# Fitting a nanobody to a UspA domain

Picture a serine on a strand, its backbone available for hydrogen bonding, with helices nearby bearing greasy and acidic side chains. That serine belonged to our target, a UspA domain-containing protein.

The target sequence: MDIDLVLAPVDGSDQSERAAEYAIAVAERYDADLHLLFVIDERLHRDIDSGTVSATAIAEEHRAFTESIRERFHDAHDGVFETSSATAFSETRLMQTPGSVVLDVAEDLNADFIVVPREEGSEEAVGRAATYVIEYASQPVLTV

The starting nanobody: EVQLVESGGGLVQAGGSLRLSCVASGIDLRLSNMAWYRQPPGNERDWVATIFRKRIKYADSVKGRFTVSRDNAKNTLYLQMNSLEPEDTATYYCWDSLYLIWGQGTLVTVSS

Backbone model:
């Protein structure tokens, strides 16, 4: 089994930061690349649309999170680091939930390994995705 | 400053075509994850299409009729809309997932 690309879904939470740190360790162990995927859930998307939260402030938080993880990745490993975002349009519609979006991106990128935080106590998009990802991923999944 | 500006909307008969443009400033489209959304009158915004690296994904309702493309030299995202139906009437927005911004929108009206 070749592990060339590790996918780490994140939402800027402490749980997703911890998951990203484990994703770095996995990528280093397998001499693999790392892809950081920000998941924007339906609630955040609607709050941005309505002006309830500042899109600029959230985007700056995501960039700071990304740069922190990039620095740690390149301190540990000489691989390719990429980032992207995807919006989950629904909490319940198949193919539009956070978990579905993660698996869609994993397939599109040909990711070989997925690292997600545990779902426990989470109101964040990535935590809510974890059970679905574990159940339906064809790739190895590490939950942390 | 990051900015997205849509253009190319207008009135078109059913069965017709339009090409929308989204010009980006302050971001490099080669590095950005972009999407098209639309908002029909009186309704919420609906996802239309996403471009991520070389991969393009479409909503089922537009698959086969709409095509997304990108011109990196002009820093512009396009939406080619063919075989337009009255149900395609909406304000069309481009969206940048990394900066979490919308353009101002361009109105498309499809008459029967």
């Amino acid at each position: 089994m070749d592990i060339d690309l590790v996918l780490a879904p994140v939402d800027g939470s402490d749980q997703s930061e911890r998951a990203a740190e484990y994703a770095i360790a996995v990528a280093e162990r397998y001499d693999a690349d790392l892809h950081l995927l920000f998941v924007i859930d339906e609630r955040l998307h609607r709050d941005i649309d309505s002006g309830t939260v500042s899109a600029t402030a959230i985007a700056e938080e995501h960039r700071a999170f990304t740069e922190s993880i990039r620095e740690r990745f390149h301190d540990a490993h000489d691989g390719v680091f990429e980032t992207s975002s995807a919006t989950a349009f629904s909490e319940t519609r198949l193919m539009q939930t956070p978990g579905s979006v993660v698996l869609d991106v994993a397939e599109d990128l040909n990711a070989d390994f997925i690292v997600v935080p545990r779902e426990e106590g989470s109101e964040e998009a990535v935590g809510r995705a974890a059970t679905y990802v574990i159940e339906y991923a064809s790739q190895p999944v590490l939950t942390v | 400053e990051v900015q997205l500006v849509e253009s190319g909307g207008g009135l078109v008969q059913a069965g017709g075509s339009l090409r929308l443009s989204c010009v980006a400033s302050g971001i490099d489209l080669r590095l950005s994850n972009m999407a098209w959304y639309r908002q029909p009158p009186g309704n919420e915004r609906d996802w239309v299409a996403t471009i991520f690296r070389k991969r393009i994904k479409y909503a089922d309702s537009v698959k086969g009729r709409f095509t997304v493309s990108r011109d990196n030299a002009k820093n512009t995202l396009y939406l080619q809309m063919n075989s337009l139906e009255p149900e395609d009437t909406a304000t069309y927005y481009c969206w940048d997932s990394l900066y979490l911004i919308w353009g101002q929108g361009t109105l498309v009206t499809v008459s029967s």

Every structure and outcome here was computed from the modelled interface, not measured. Numbering is sequential along each chain, and all swaps were in the binder.

Our serine was the target's S85. The binder's CDR3 loop touched it, CDR2 reached a helix around target D108, and the framework met target H45, D49 and F89.

## Step 1: S97N and L100V

With S97N and L100V in place, the modelled binder underperformed the starting design. In CDR3, S97 had made a backbone hydrogen bond to target S85, while L100 nestled among target I40, I48, A55, I58 and A59. The variant had no reliable pose. Perhaps valine was too short, but asparagine could also have been responsible.

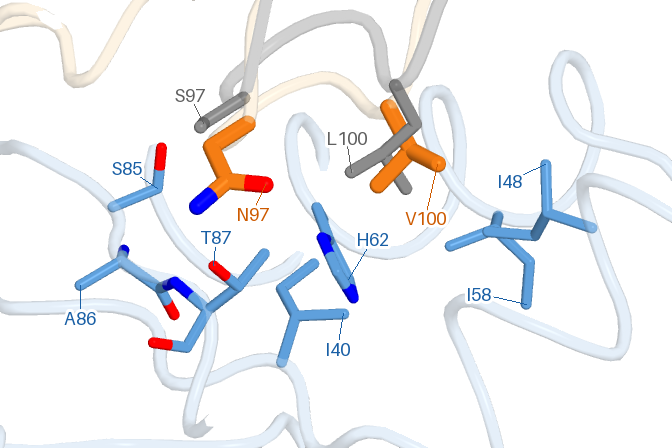
S97N and L100V near target I40, I48 and S85, with old side chains gray, new ones orange and target residues blue. These views use one predicted model apiece and draw its polar contacts as dashes; the discussion ignores those that don't recur across predictions.

## Step 2: N33H and F52Y

Checked in silico, N33H with F52Y looked like a downgrade. N33 in CDR1 had grazed target S85, and F52 in CDR2 had rested on target S84. Both swaps added bulk, but the placement was too uncertain to show crowding.

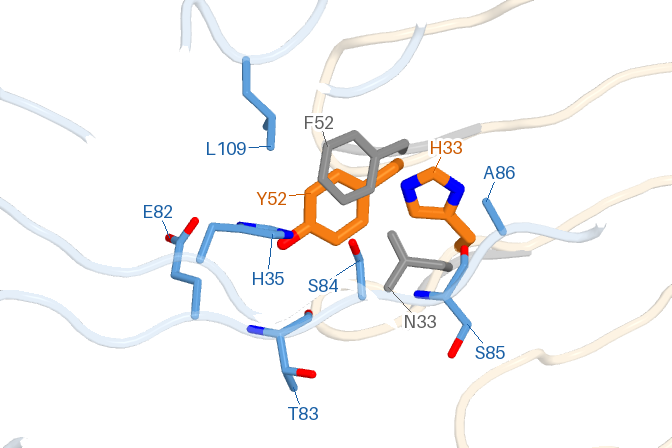
N33H and F52Y overlaid on the earlier pose, beside target S84, S85 and A86.

## Step 3: S97G, Y99N and L100A

Basically, these CDR3 swaps pushed predicted binding downward. Y99 had only skimmed the target, whereas S97 and L100 had made close contact. No clear pose emerged. Glycine may have loosened the loop, and alanine offered little to the target's isoleucines.

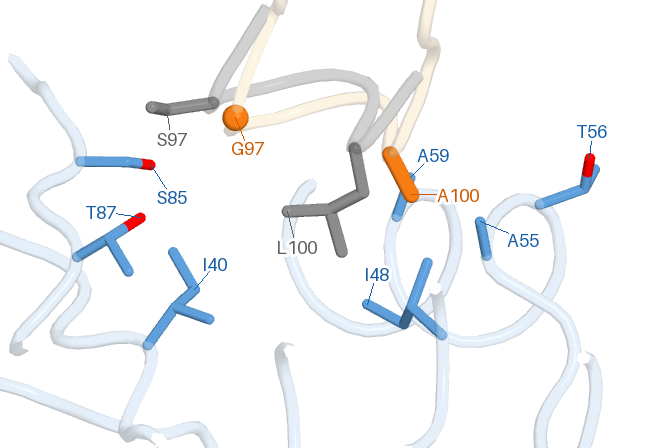
S97G and L100A overlaid on the earlier pose, near target I40, I48 and S85.

## Step 4: R55E, S97T and L100V

Carrying R55E, S97T and L100V, the binder was predicted to trail the running best. R55 in CDR2 had formed a salt bridge with target D108, so glutamate plausibly brought repulsion. With CDR3 also changed and the docking unresolved, the cause stayed open.

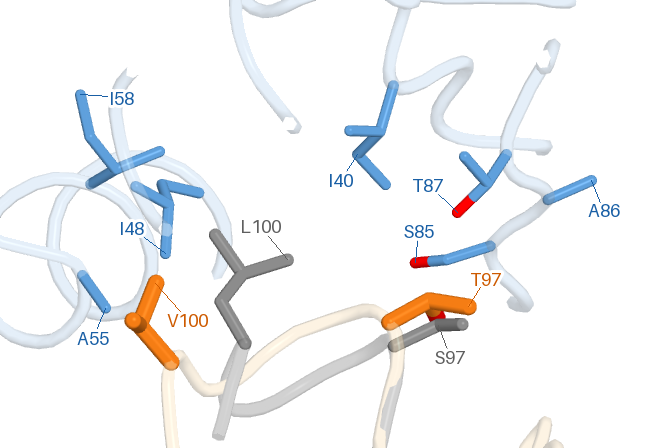
S97T and L100V overlaid on the earlier pose, near target I48, I58 and S85.

## Step 5: L100Y

On computation, L100Y alone looked like a loss. Leucine had fitted against target I40, I48 and I58, but with tyrosine the binder could not be placed convincingly. That patch probably suited a branched hydrocarbon better than a larger, polar-tipped ring.

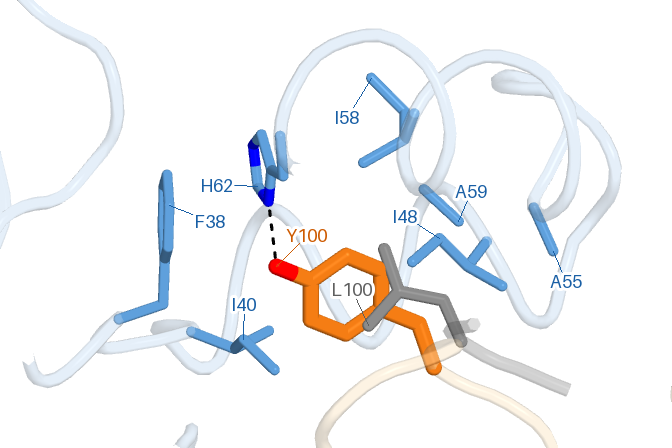
L100Y among target I40, I48, A55, I58 and A59.

## Step 6: F52Y, R53K and Y99M

Together, F52Y, R53K and Y99M lowered expected binding. F52 had leaned on target S84 and R53 on target L109, with Y99 at the margin. The CDR2 swaps were conservative, and without a dependable pose, the contacts offered no explanation.

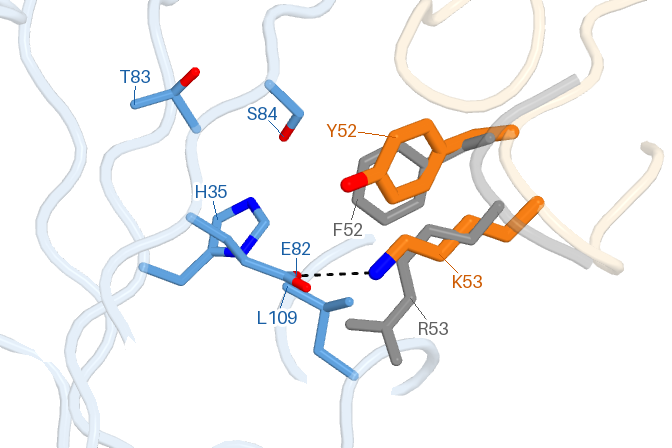
F52Y and R53K near target S84 and L109.

## Step 7: S97T and L100R

With S97T and L100R, the modelled binder fell short of the running best, still the starting design. Its position was uncertain. Arginine likely brought an unwelcome charge to the target's isoleucines, while threonine added a branch beside target S85.

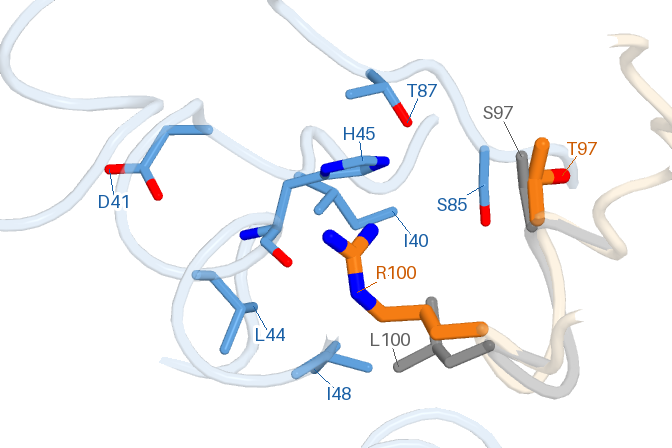
S97T and L100R overlaid on the earlier pose, near target I40, I48 and S85.

## Step 8: N33E, R53M and K57N

Checked in silico, N33E, R53M and K57N looked like an upgrade. Where N33 had brushed target S85, E33 paired with it backbone to backbone, lay against target A86 and hydrogen-bonded to target T87. M53 kept target L109 and added V105, fitting company for a nonpolar side chain. N57 gave up lysine's salt bridge to target D104 and scarcely reached Q96.

The pose also shifted, costing the framework its packing on target F89 and its salt bridge to D49. No swap could claim sole credit, and all three were carried forward.

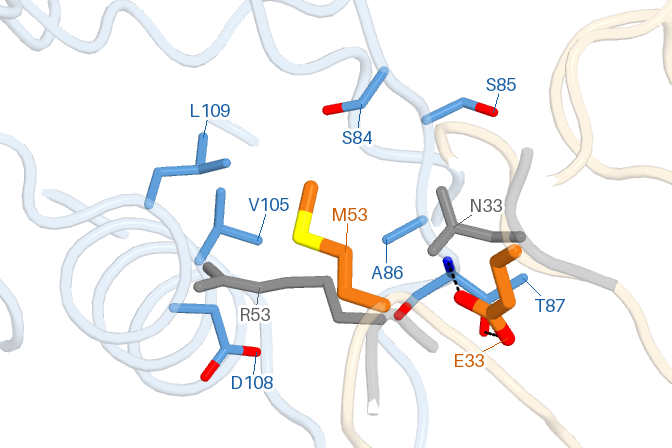
N33E and R53M near target S85, T87, V105 and L109, with the old binder overlaid on the new pose.

## Step 9: F52S, R55S and Y99D

These swaps drove predicted binding sharply downward. F52 had covered target S84, S85, A86 and V105, and R55 had bridged to target D104, E107 and D108, while Y99 remained peripheral. No credible pose survived, possibly because serines supplied neither bulk nor charge.

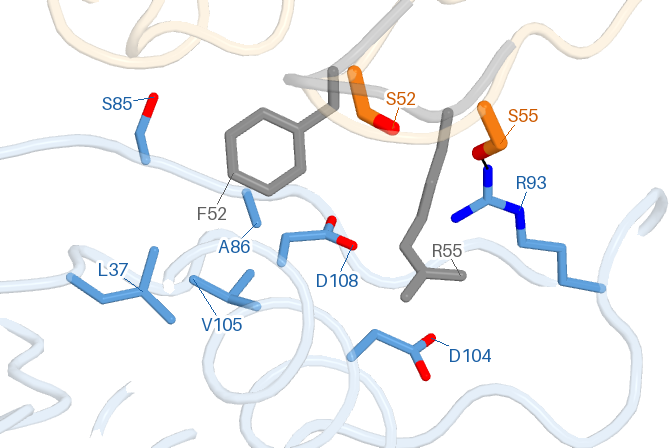
F52S and R55S near target A86, D104, V105 and D108.

## Step 10: L31E and L100E

With L31E and L100E in place, the modelled binder fell far behind the running best. L31 in CDR1 had touched target E82 and S84, and L100 the target's isoleucines. The docking became unclear. Acid beside acid, or a charge in a greasy patch, could have explained the loss.

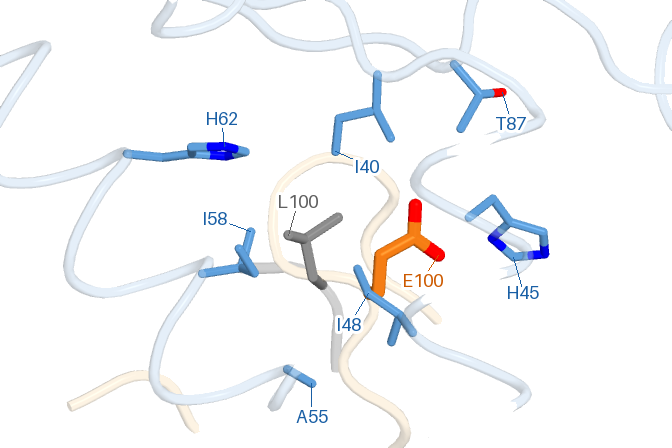
L100E among target I40, I48 and I58.

## Step 11: F52L

In silico, F52L looked like an improvement, and it was kept. Leucine retained target A86 and V105 but let go of S84 and S85. Meanwhile, binder S32 gained a hydrogen bond to the target's S85 backbone, binder S97 lost one to S85, and framework Y37 met target H45. Removing the ring may have let CDR1 settle closer.

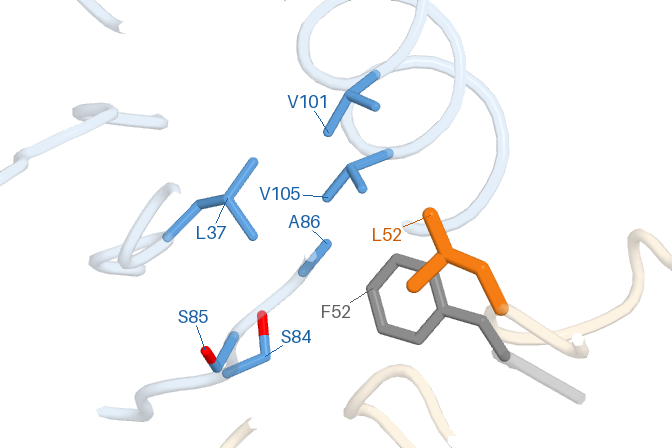
F52L beside target S84, S85, A86 and V105.

## Step 12: L98M

Basically, L98M moved predicted binding nowhere, and leucine stayed. This CDR3 position already touched target S85, and methionine added a backbone hydrogen bond there plus contact with S84. But binder S32 and S97 lost hydrogen bonds to S85, so the changes may have cancelled.

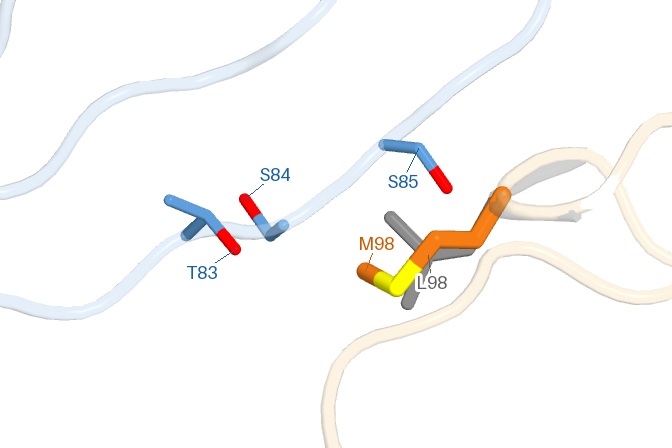
L98M beside target T83, S84 and S85.

## Step 13: L52G and L100W

Bearing L52G and L100W, the binder was predicted to badly underperform the running best. It found no settled placement. Glycine removed the side chain facing target A86 and V105, and tryptophan may have been too large for the target's isoleucine patch.

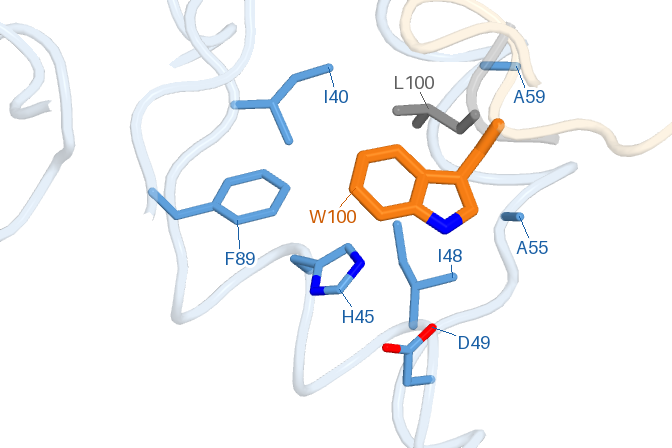
L100W near target I40, H45 and I48.

## Step 14: E33W, R55S and N57D

On computation, this trio looked like a major downgrade. The pose was doubtful, but chemistry suggested several causes. Tryptophan replaced the glutamate bonded to target T87, serine removed R55's charge, and position 57, previously against target M95, turned acidic in a loop facing an acidic helix.

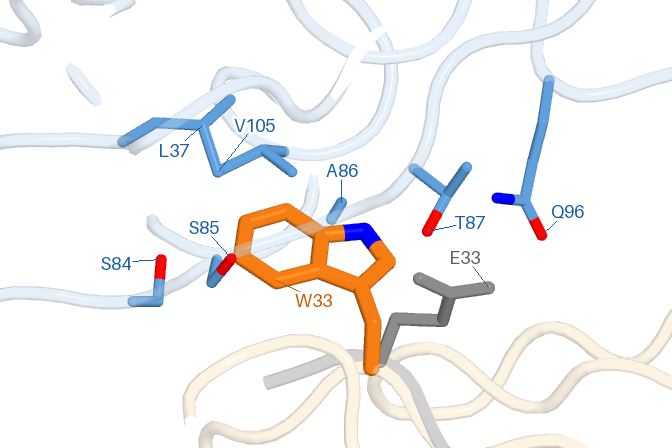
E33W overlaid on the earlier pose, near target S85, A86 and T87.

## Step 15: I56T and Y99D

I56T and Y99D pushed predicted binding upward, and both were kept. Position 56 in CDR2 had no lasting target contact before or after. Y99 had grazed target A59 and R63, and D99 grazed only A59. These contacts did not explain the gain.

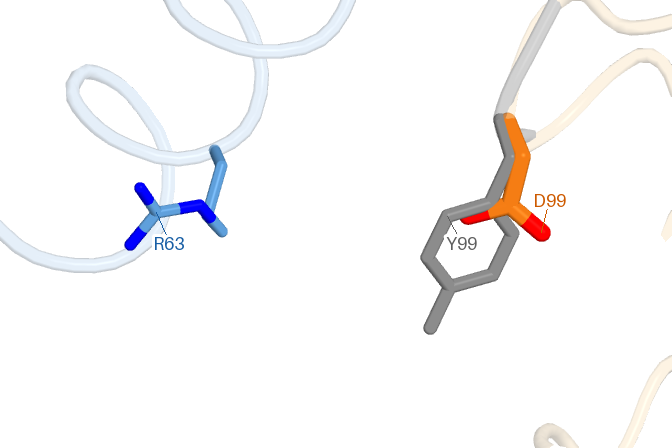
Y99D with target R63.

## Step 16: S97K

With S97K alone, the modelled binder finished far below the running best. Serine had tucked against target S85 and A86, hydrogen-bonding to the S85 backbone. Lysine left no trustworthy pose, probably because a long, charged chain could not fit there.

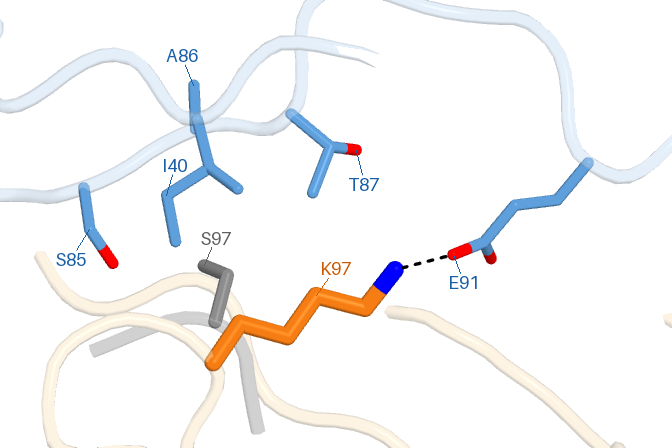
S97K near target S85, A86 and T87.

## What this target wanted

The best design came from step 15 and carried N33E, F52L, R53M, I56T, K57N and Y99D. It was predicted to bind far better than the start, with a confidently modelled interface.

Its sequence: EVQLVESGGGLVQAGGSLRLSCVASGIDLRLSEMAWYRQPPGNERDWVATILMKRTNYADSVKGRFTVSRDNAKNTLYLQMNSLEPEDTATYYCWDSLDLIWGQGTLVTVSS

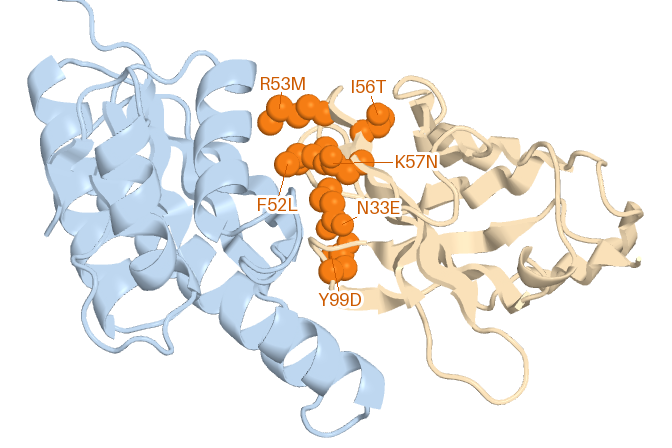
The final complex, with the target pale blue, the binder pale orange and side chains differing from the start as orange spheres.

So what should you take home? Along the target's S85 to T87 strand, the predictions favored hydrogen-bonding partners: small serines at binder positions 32 and 97, and glutamate at 33. On the greasy patches, they favored medium-sized nonpolar side chains: L100 against target I40, I48 and I58, L52 against A86 and V105, and M53 against V105 and L109. Remember that E33 and M53 arrived in a group.

The favored design also kept a positive R55 facing target D104, E107 and D108. Binder Y37, W95 and W102 surrounded target H45, while R45 and W47 again met target D49 and F89, though none of these binder positions was varied.

The predictions argued most directly against tyrosine at 100 and lysine at 97. Grouped swaps also cautioned against shrinking or charging L100, stripping position 52 to serine or glycine, placing a ring at 33, and removing the charge at 55.